The target is a DUF6883 domain-containing protein from Acidobacteriota: MRLPNAERALIDRTKLEGYLLSTAHPIGRFKARFFAALGFTADHWEVLEEALREQHLHQDAEAGVQDEQGQRFSIRAILRGPTGASEMMVSVWFMRTGEDHARFVTAYPGETK

The starting binder is an antibody Fv, numbered sequentially along each chain: VH: QVQLVQSGAEVKKPGASVKVSCKASGYTSTYYAIHWVRQAPGQGLEYMGWILPLYGITNYAQKFQGRVTMTRDTSISTVYMEVRRLRSDDTAVYYCATWSYNKEVWGQGTLVTVSS VL: DIVMTQSPSSLSASVGDRVTITCRASQNVSINLHWYQHEPGKAPKLLIYAADQLAGGVTSRFSGSGSGTDFTLTISTLQPEDFATYYCLQSRGNSHTFGGGTKVDIK

Structure prediction before any mutation:
Amino acid sequence: MRLPNAERALIDRTKLEGYLLSTAHPIGRFKARFFAALGFTADHWEVLEEALREQHLHQDAEAGVQDEQGQRFSIRAILRGPTGASEMMVSVWFMRTGEDHARFVTAYPGETK
Amino acid sequence: QVQLVQSGAEVKKPGASVKVSCKASGYTSTYYAIHWVRQAPGQGLEYMGWILPLYGITNYAQKFQGRVTMTRDTSISTVYMEVRRLRSDDTAVYYCATWSYNKEVWGQGTLVTVSS
Amino acid sequence: DIVMTQSPSSLSASVGDRVTITCRASQNVSINLHWYQHEPGKAPKLLIYAADQLAGGVTSRFSGSGSGTDFTLTISTLQPEDFATYYCLQSRGNSHTFGGGTKVDIK
């Protein structure tokens, strides 16, 4: 399935700059190494946003946990970075109850076989 | 349209250095690496390394570590690749390339001939 | 650096043939395996990236498969313009390495 109204999905700068790409964030710093190996850096978080929108956002999504807060989605697809390296990645999105579009939550390395 | 235009052919003596330029024309992202690849006569493709032009961050293949230097001048959208202490087996066509999303752009190649 | 073993080193084929070329990596490269076509006097051309993704503008006669250490390029129906040399390239992390190449000649 596709992410609902994917063209209107929200990607908060702080999720990228302050979390996924931050070497100082207490949790996100472990993910920052994954993205750094692809060539993404916090100083240019917009490069990762563009890559997510162009390469990931419109790929097949899988609906996950739903509760009174909203509906989770995950997208498993390839991400190619500025260094030319590619990796399978999972991005996680959340659609709040009452909204018709998703918000970026996080991303992490996908398993390959 | 993005194009990569390289400097012209060069003839060098053993022990000299060569510096090949690669200029991007059209719109290119300074965030994506410029890669360098060479091919000696009768041989396969050989990967040399890459540079991220915005930061000047480089990575060199082990064979070229210590002999190759890549630099950039972002004001003219140009990267440079220099090979020092040239030997006759450095005779090759040298290519620069960049990758954007699902398309690669290659320079036209620069023949470097090393002979006494 | 990771060693890429590409086979065969050369092959002869006719227009219309199905051609299969393989690469084996000395270490797990995940999906970081790309395929290039190269003709003398021209720059290399990317065919397949990330093991099985068709590059922009490339005909669907080309396909790639594999992950980890074993990879295959397939040309489903060989055309006259496909007589060239083919290379795999691994790009795991910052390291990159070409295979030795496979020359595809007309039979």
């Amino acid at each position: 399935m596709r992410l609902p109204n994917a063209e209107r999905a929200l990607i908060d700068r702080t999720k990228l700059e302050g979390y996924l790409l931050s070497t100082a964030h207490p949790i996100g710093r472990f993910k920052a190494r994954f993205f750094a190996a692809l060539g993404f850096t916090a100083d240019h978080w917009e490069v990762l946003e563009e890559a997510l929108r162009e390469q990931h956002l419109h790929q097949d999504a899988e609906a996950g946990v739903q509760d009174e807060q909203g509906q989770r989605f995950s997208i498993r697809a390839i991400l190619r970075g500025p260094t030319g390296a590619s990796e399978m990645m999972v991005s996680v999105w959340f659609m709040r109850t009452g909204e018709d579009h998703a918000r970026f939550v996080t991303a992490y390395p996908g398993e390959t076989k | 349209q993005v194009q990569l235009v390289q400097s012209g052919a060069e003839v060098k003596k053993p022990g000299a250095s060569v510096k090949v330029s690669c200029k991007a024309s059209g719109y290119t992202s300074t965030y994506y690496a410029i890669h360098w690849v060479r091919q000696a006569p009768g041989q396969g493709l050989e990967y040399m390394g890459w540079i991220l032009p915005l930061y000047g961050i480089t990575n060199y293949a082990q064979k070229f570590q210590g002999r190759v230097t890549m630099t950039r001048d972002t004001s003219i959208s140009t990267v440079y690749m220099e090979v020092r202490r040239l030997r006759s087996d450095d005779t090759a066509v040298y290519y620069c390339a960049t990758w954007s999303y699902n398309k690669e752009v290659w320079g036209q190649g620069t023949l470097v001939t090393v002979s006494s | 650096d990771i060693v890429m073993t590409q086979s065969p080193s050369s092959l002869s084929a006719s227009v219309g043939d199905r051609v299969t070329i393989t690469c084996r990596a000395s270490q797990n490269v995940s999906i970081n395996l790309h395929w290039y076509q190269h003709e003398p006097g021209k720059a290399p051309k990317l065919l397949i990236y990330a093991a099985d993704q068709l590059a922009g503008g490339v005909t669907s006669r080309f396909s790639g498969s594999g992950s980890g250490t074993d990879f295959t390029l397939t040309i489903s129906t060989l055309q006259p313009e496909d007589f060239a040399t083919y290379y795999c390239l691994q790009s795991r992390g910052n390291s990159h390495t070409f295979g030795g190449g496979t020359k595809v000649d007309i039979k």

The site combines a helical face, from the loop residue His44 to Gln55, with two strands spanning Ile78 to Met88 and joined by a turn at Pro82 and Thr83. The heavy chain meets the helix and turn, while the light chain lies along the strands and reaches Thr112 and Lys113. All structures and binding effects described here are inferred by computation, not observed. Each mutant is compared with the current lead, initially the starting Fv.

The first mutant combines heavy-chain Tyr101Trp with light-chain His96Asp and is predicted to weaken binding. In the lead, Tyr101 of CDR-H3 packs against target Gln55, and His96 of CDR-L3 grazes target Thr83. The mutant cannot be placed reliably, so either the larger ring or the new charge could be responsible.

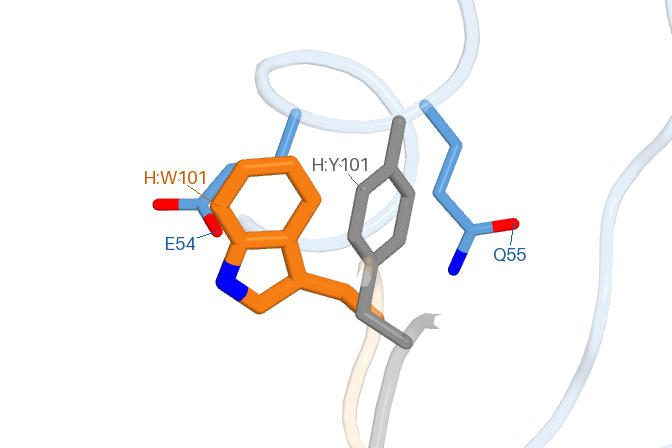
Heavy-chain Tyr101Trp near target Glu54 and Gln55, with the old side chain gray, the new one orange and target residues blue. Dashes in these pictures mark polar contacts in a single prediction; the discussion ignores those that don't recur across predictions.

Light-chain Ser30Thr leaves predicted affinity essentially unchanged. Both side chains only brush target Glu87 and Thr112 from CDR-L1, so the added methyl group apparently finds little to do.

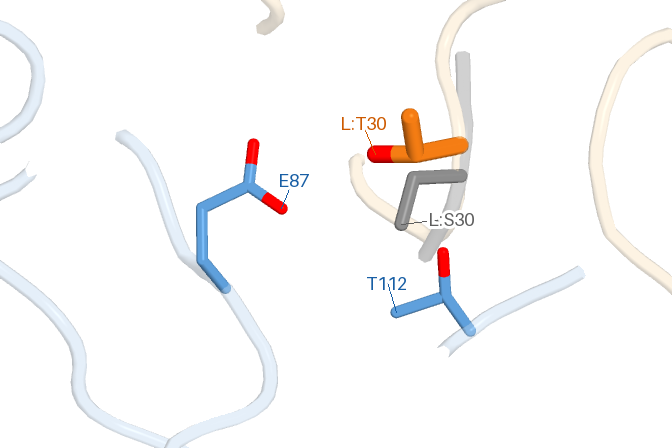
Light-chain Ser30Thr beside target Glu87 and Thr112.

Heavy-chain Trp50Tyr with light-chain Asn32Tyr gives a large predicted loss. Trp50 of CDR-H2 rests on target Thr83, while Asn32 of CDR-L1 packs against target Ser86 and hydrogen-bonds to its backbone. No dependable pose emerges. A smaller ring may cover the turn poorly, or tyrosine may be too bulky beside the strand.

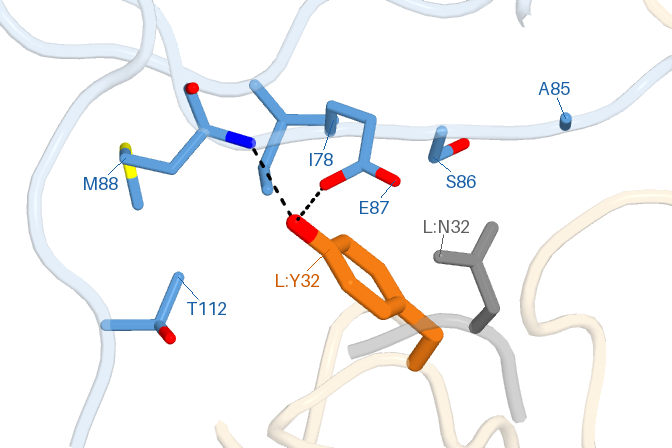
Light-chain Asn32Tyr with target Ile78, Ala85 to Met88 and Thr112.

With heavy-chain Leu54Tyr, the design ranks about the same. This CDR-H2 position packs on target His44 either way. Tyrosine adds a hydrogen bond to the histidine without evident benefit, and the substitution is not retained.

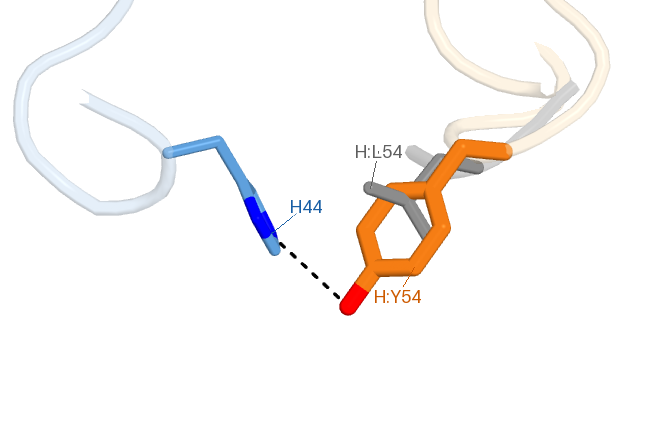
Heavy-chain Leu54Tyr beside target His44.

Heavy-chain Tyr101Ser plus light-chain Ser30Pro ranks worse. Serine lacks the ring that lies against target Gln55, and proline constrains CDR-L1 near target Glu87. Either could matter, and the mutant's pose is too uncertain to tell.

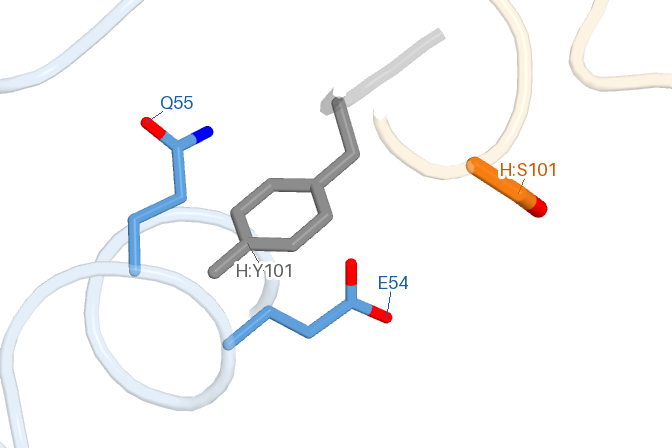
Heavy-chain Tyr101Ser, laid onto the earlier design's pose, near target Glu54 and Gln55.

The light-chain pair Ser91Thr and Asn94Arg makes no appreciable predicted difference. In CDR-L3, Thr91 replaces light contact with target Gly84 and Ala85 by a hydrogen bond to the Gly84 backbone. Arg94 loses the asparagine's marginal contact with target Thr83 and finds no steady partner. The starting Fv remains the lead.

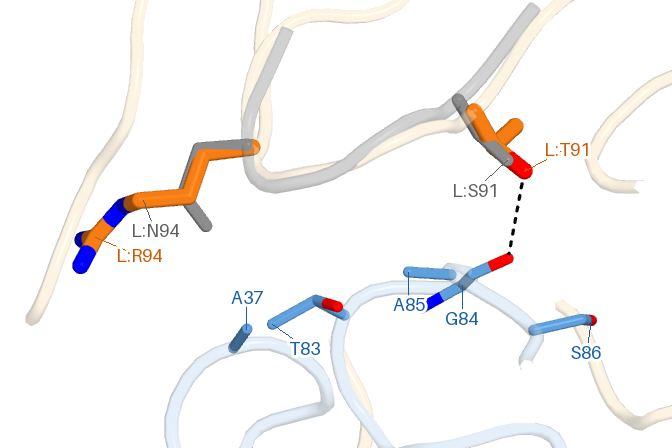
Light-chain Ser91Thr and Asn94Arg with target Ala37 and Thr83 to Ser86.

When light-chain Ile31Phe accompanies light-chain Ser91Pro, the modelled interface deteriorates. Ile31 normally packs against target Ile78, Glu87 and Thr112. With no trustworthy pose, the cause is open: phenylalanine may overfill that space, or proline may distort CDR-L3 beside target Gly84.

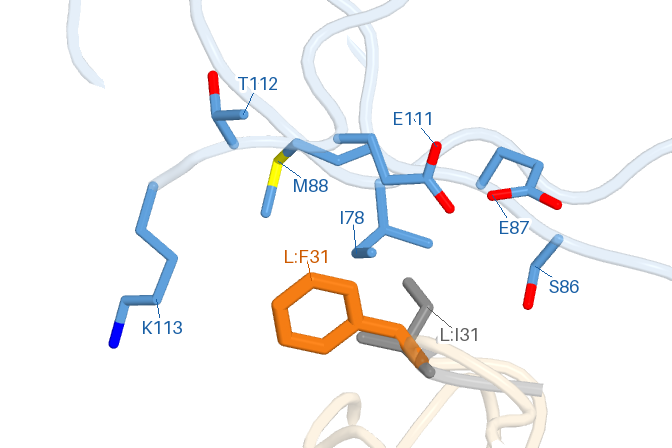
Light-chain Ile31Phe among target Ile78, Ser86 to Met88 and Glu111 to Lys113.

Predicted affinity decreases with heavy-chain Tyr32Pro and Tyr101Leu. The mutant, whose placement is uncertain, gives up the CDR-H1 ring on target Gly81 and Pro82 as well as the ring on target Gln55. Tryptophan, serine and leucine at position 101 have now all accompanied predicted losses, though never as lone substitutions.

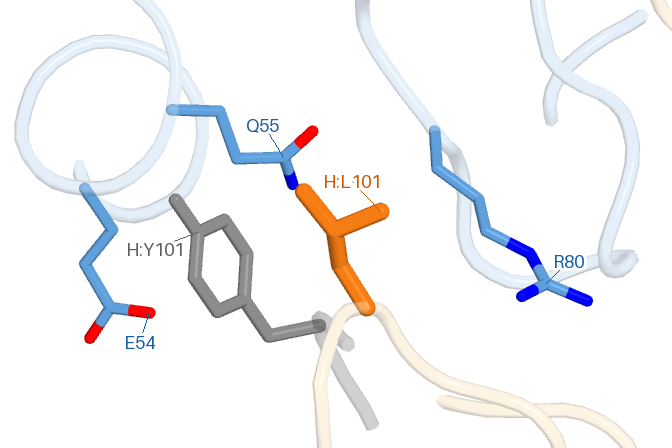
Heavy-chain Tyr101Leu, laid onto the earlier design's pose, near target Glu54, Gln55 and Arg80.

Heavy-chain Tyr32Glu on its own is predicted to weaken binding. No convincing pose results, but the old contacts suggest a reason. Target Gly81 and Pro82 offer a surface suited to a flat aromatic ring, which neither glutamate nor proline supplies.

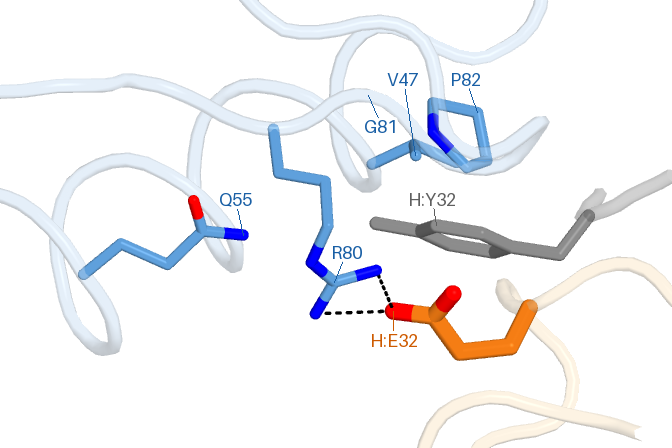
Heavy-chain Tyr32Glu with target Val47, Gln55 and Arg80 to Pro82.

Heavy-chain Tyr55Ile yields a predicted gain and becomes the current lead. The CDR-H2 tyrosine hydrogen-bonds to target Thr41 and His44, whereas isoleucine keeps only the packing on His44. Heavy-chain Trp99 also loses its contact with target Arg80. These losses do not explain the gain, although they suggest that the hydrogen bonds contribute little.

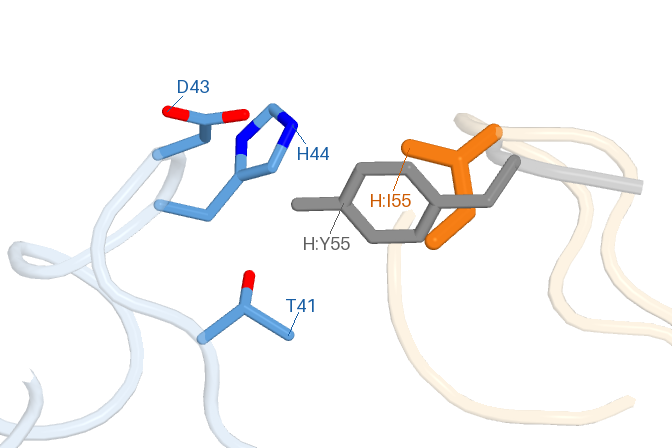
Heavy-chain Tyr55Ile near target Thr41, Asp43 and His44.

Combining heavy-chain Tyr31Glu with light-chain Asn32Glu makes predicted affinity decrease sharply. In the current lead, Tyr31 of CDR-H1 packs on target His44, Val47 and Pro82 and hydrogen-bonds to the Gly39 backbone. Asn32 lies against target Ala85 and Ser86, still bonded to the latter's backbone. The mutant has no reliable pose. Repulsion is plausible, since the new carboxylates would sit near target Glu46, Glu50 and Glu87.

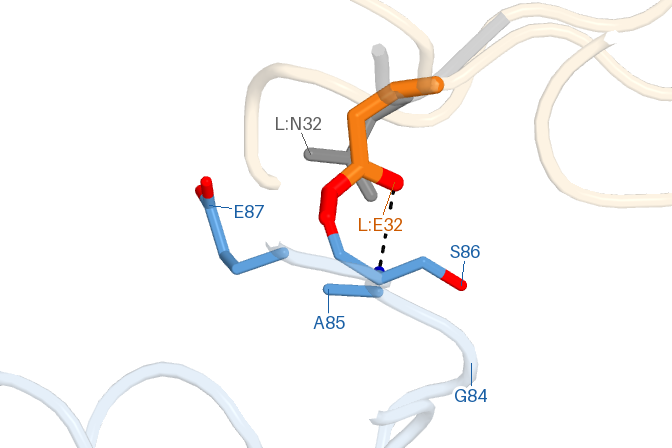
Light-chain Asn32Glu beside target Gly84 to Glu87.

Heavy-chain Tyr31Ser with light-chain Ser95Pro ranks better, and both substitutions enter the lead. Ser31 gives up target Gly39, His44 and Pro82 but keeps Val47 and hydrogen-bonds to Glu50, an acid that suits a hydroxyl better than another carboxylate. Neighboring heavy-chain Tyr32 now packs on target Arg80 and hydrogen-bonds to its backbone and to Gln55. Position 95 has no steady target contact before or after, though proline might stiffen CDR-L3, so the credit cannot be divided.

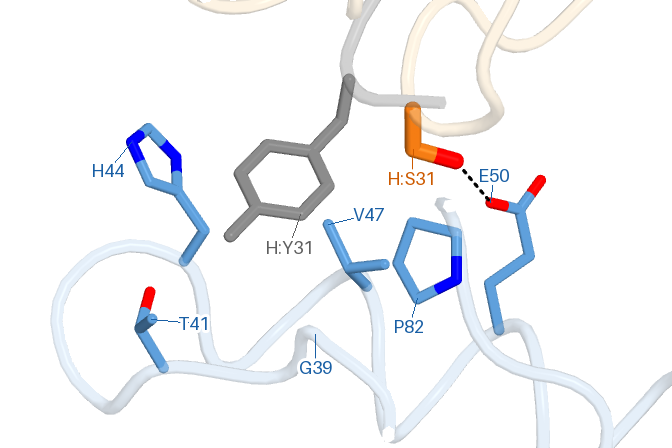
Heavy-chain Tyr31Ser with target Gly39, Thr41, His44, Val47, Glu50 and Pro82.

Light-chain His96Asn produces a large predicted loss. In the current lead, His96 hydrogen-bonds to the backbone of target Thr83, and without it the Fv finds no well-defined placement. Asparagine can also form hydrogen bonds, so the imidazole's reach or shape probably matters, which would fit the earlier aspartate mutant too.

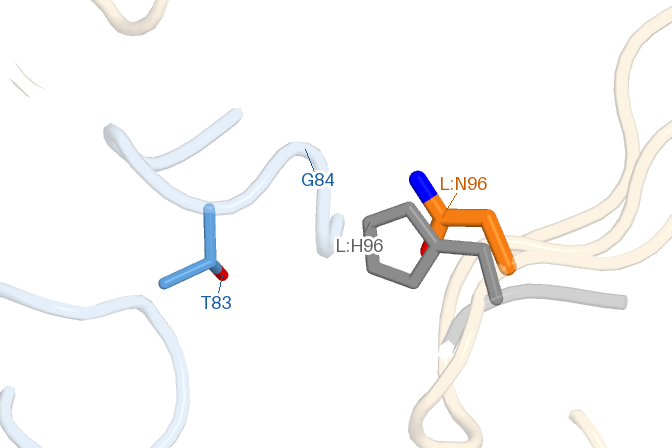
Light-chain His96Asn beside target Thr83 and Gly84.

The modelled interface deteriorates greatly with heavy-chain Leu52Gln and Leu54Ser. Leu52 covers target Pro82 and Thr83, and Leu54 packs on target His44. Making both polar probably strips CDR-H2 of useful nonpolar surface, but the pose is unresolved and neither substitution can be singled out.

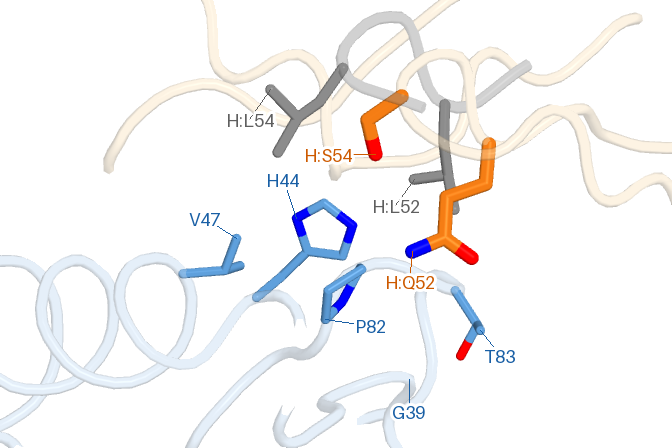
Heavy-chain Leu52Gln and Leu54Ser with target Gly39, His44, Val47, Pro82 and Thr83.

Heavy-chain Leu54Tyr together with light-chain Asn32Ser is predicted to strengthen binding, and both are kept. Tyr54 packs on target His44 as leucine does. Ser32 sheds the packing on target Ala85 and Ser86 but preserves the hydrogen bond to the Ser86 backbone. Elsewhere, light-chain Ser91 gains a backbone-to-backbone hydrogen bond with target Ala85, and heavy-chain Glu104 forms a salt bridge with target Arg80. A smaller residue at position 32 may let the light chain settle closer, consistent with the predicted losses involving tyrosine and glutamate there. The earlier neutral result for Leu54Tyr also points toward the serine, although it comes from a different background.

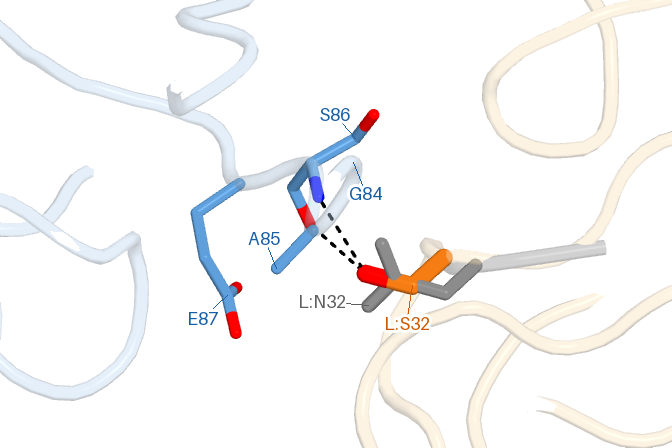
Light-chain Asn32Ser beside target Gly84 to Glu87.

This last mutant is the best overall, carrying heavy-chain Tyr31Ser, Leu54Tyr and Tyr55Ile with light-chain Asn32Ser and Ser95Pro. It ranks far better than the starting Fv, and its predicted interface is moderately confident.

Its sequence is: VH: QVQLVQSGAEVKKPGASVKVSCKASGYTSTSYAIHWVRQAPGQGLEYMGWILPYIGITNYAQKFQGRVTMTRDTSISTVYMEVRRLRSDDTAVYYCATWSYNKEVWGQGTLVTVSS VL: DIVMTQSPSSLSASVGDRVTITCRASQNVSISLHWYQHEPGKAPKLLIYAADQLAGGVTSRFSGSGSGTDFTLTISTLQPEDFATYYCLQSRGNPHTFGGGTKVDIK

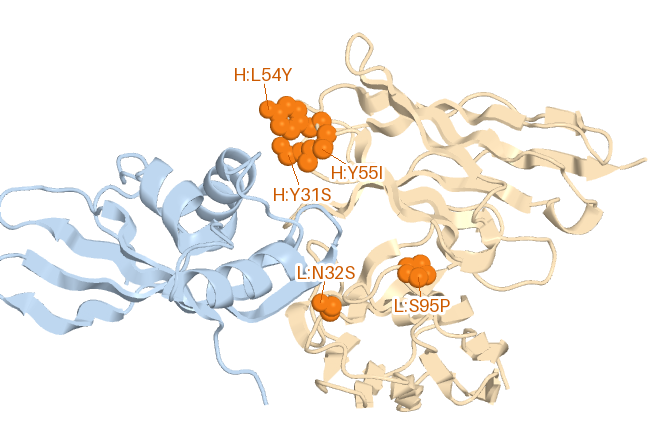
The whole final complex, with the target pale blue, the binder pale orange and side chains that differ from the start as orange spheres.

The predictions favor a binder that encloses the target's Gly81 to Thr83 turn. The clearest requirements are an aromatic ring at heavy-chain 32 and histidine at light-chain 96, supported by heavy-chain Trp50, Leu52 and the backbone of Ala33. On the helical side, they favor packing on target His44 by leucine or tyrosine at heavy-chain 54 and isoleucine at 55. More tentatively, they favor a small hydroxyl at heavy-chain 31 facing target Glu50 and tyrosine at 101 against target Gln55.

Along the strands, the preferred model uses serines at light-chain 32 and 91 to bond to the target backbone, keeps light-chain Ile31 against target Ser86 and Glu87, and pairs heavy-chain Glu104 with target Arg80. Changes to avoid are replacing heavy-chain Tyr32 or light-chain His96 and, on the evidence of paired substitutions, adding acids near the target's glutamates, adding bulk at light-chain 31 or 32, or making both CDR-H2 leucines polar. An extra hydrogen bond does not by itself ensure a predicted gain.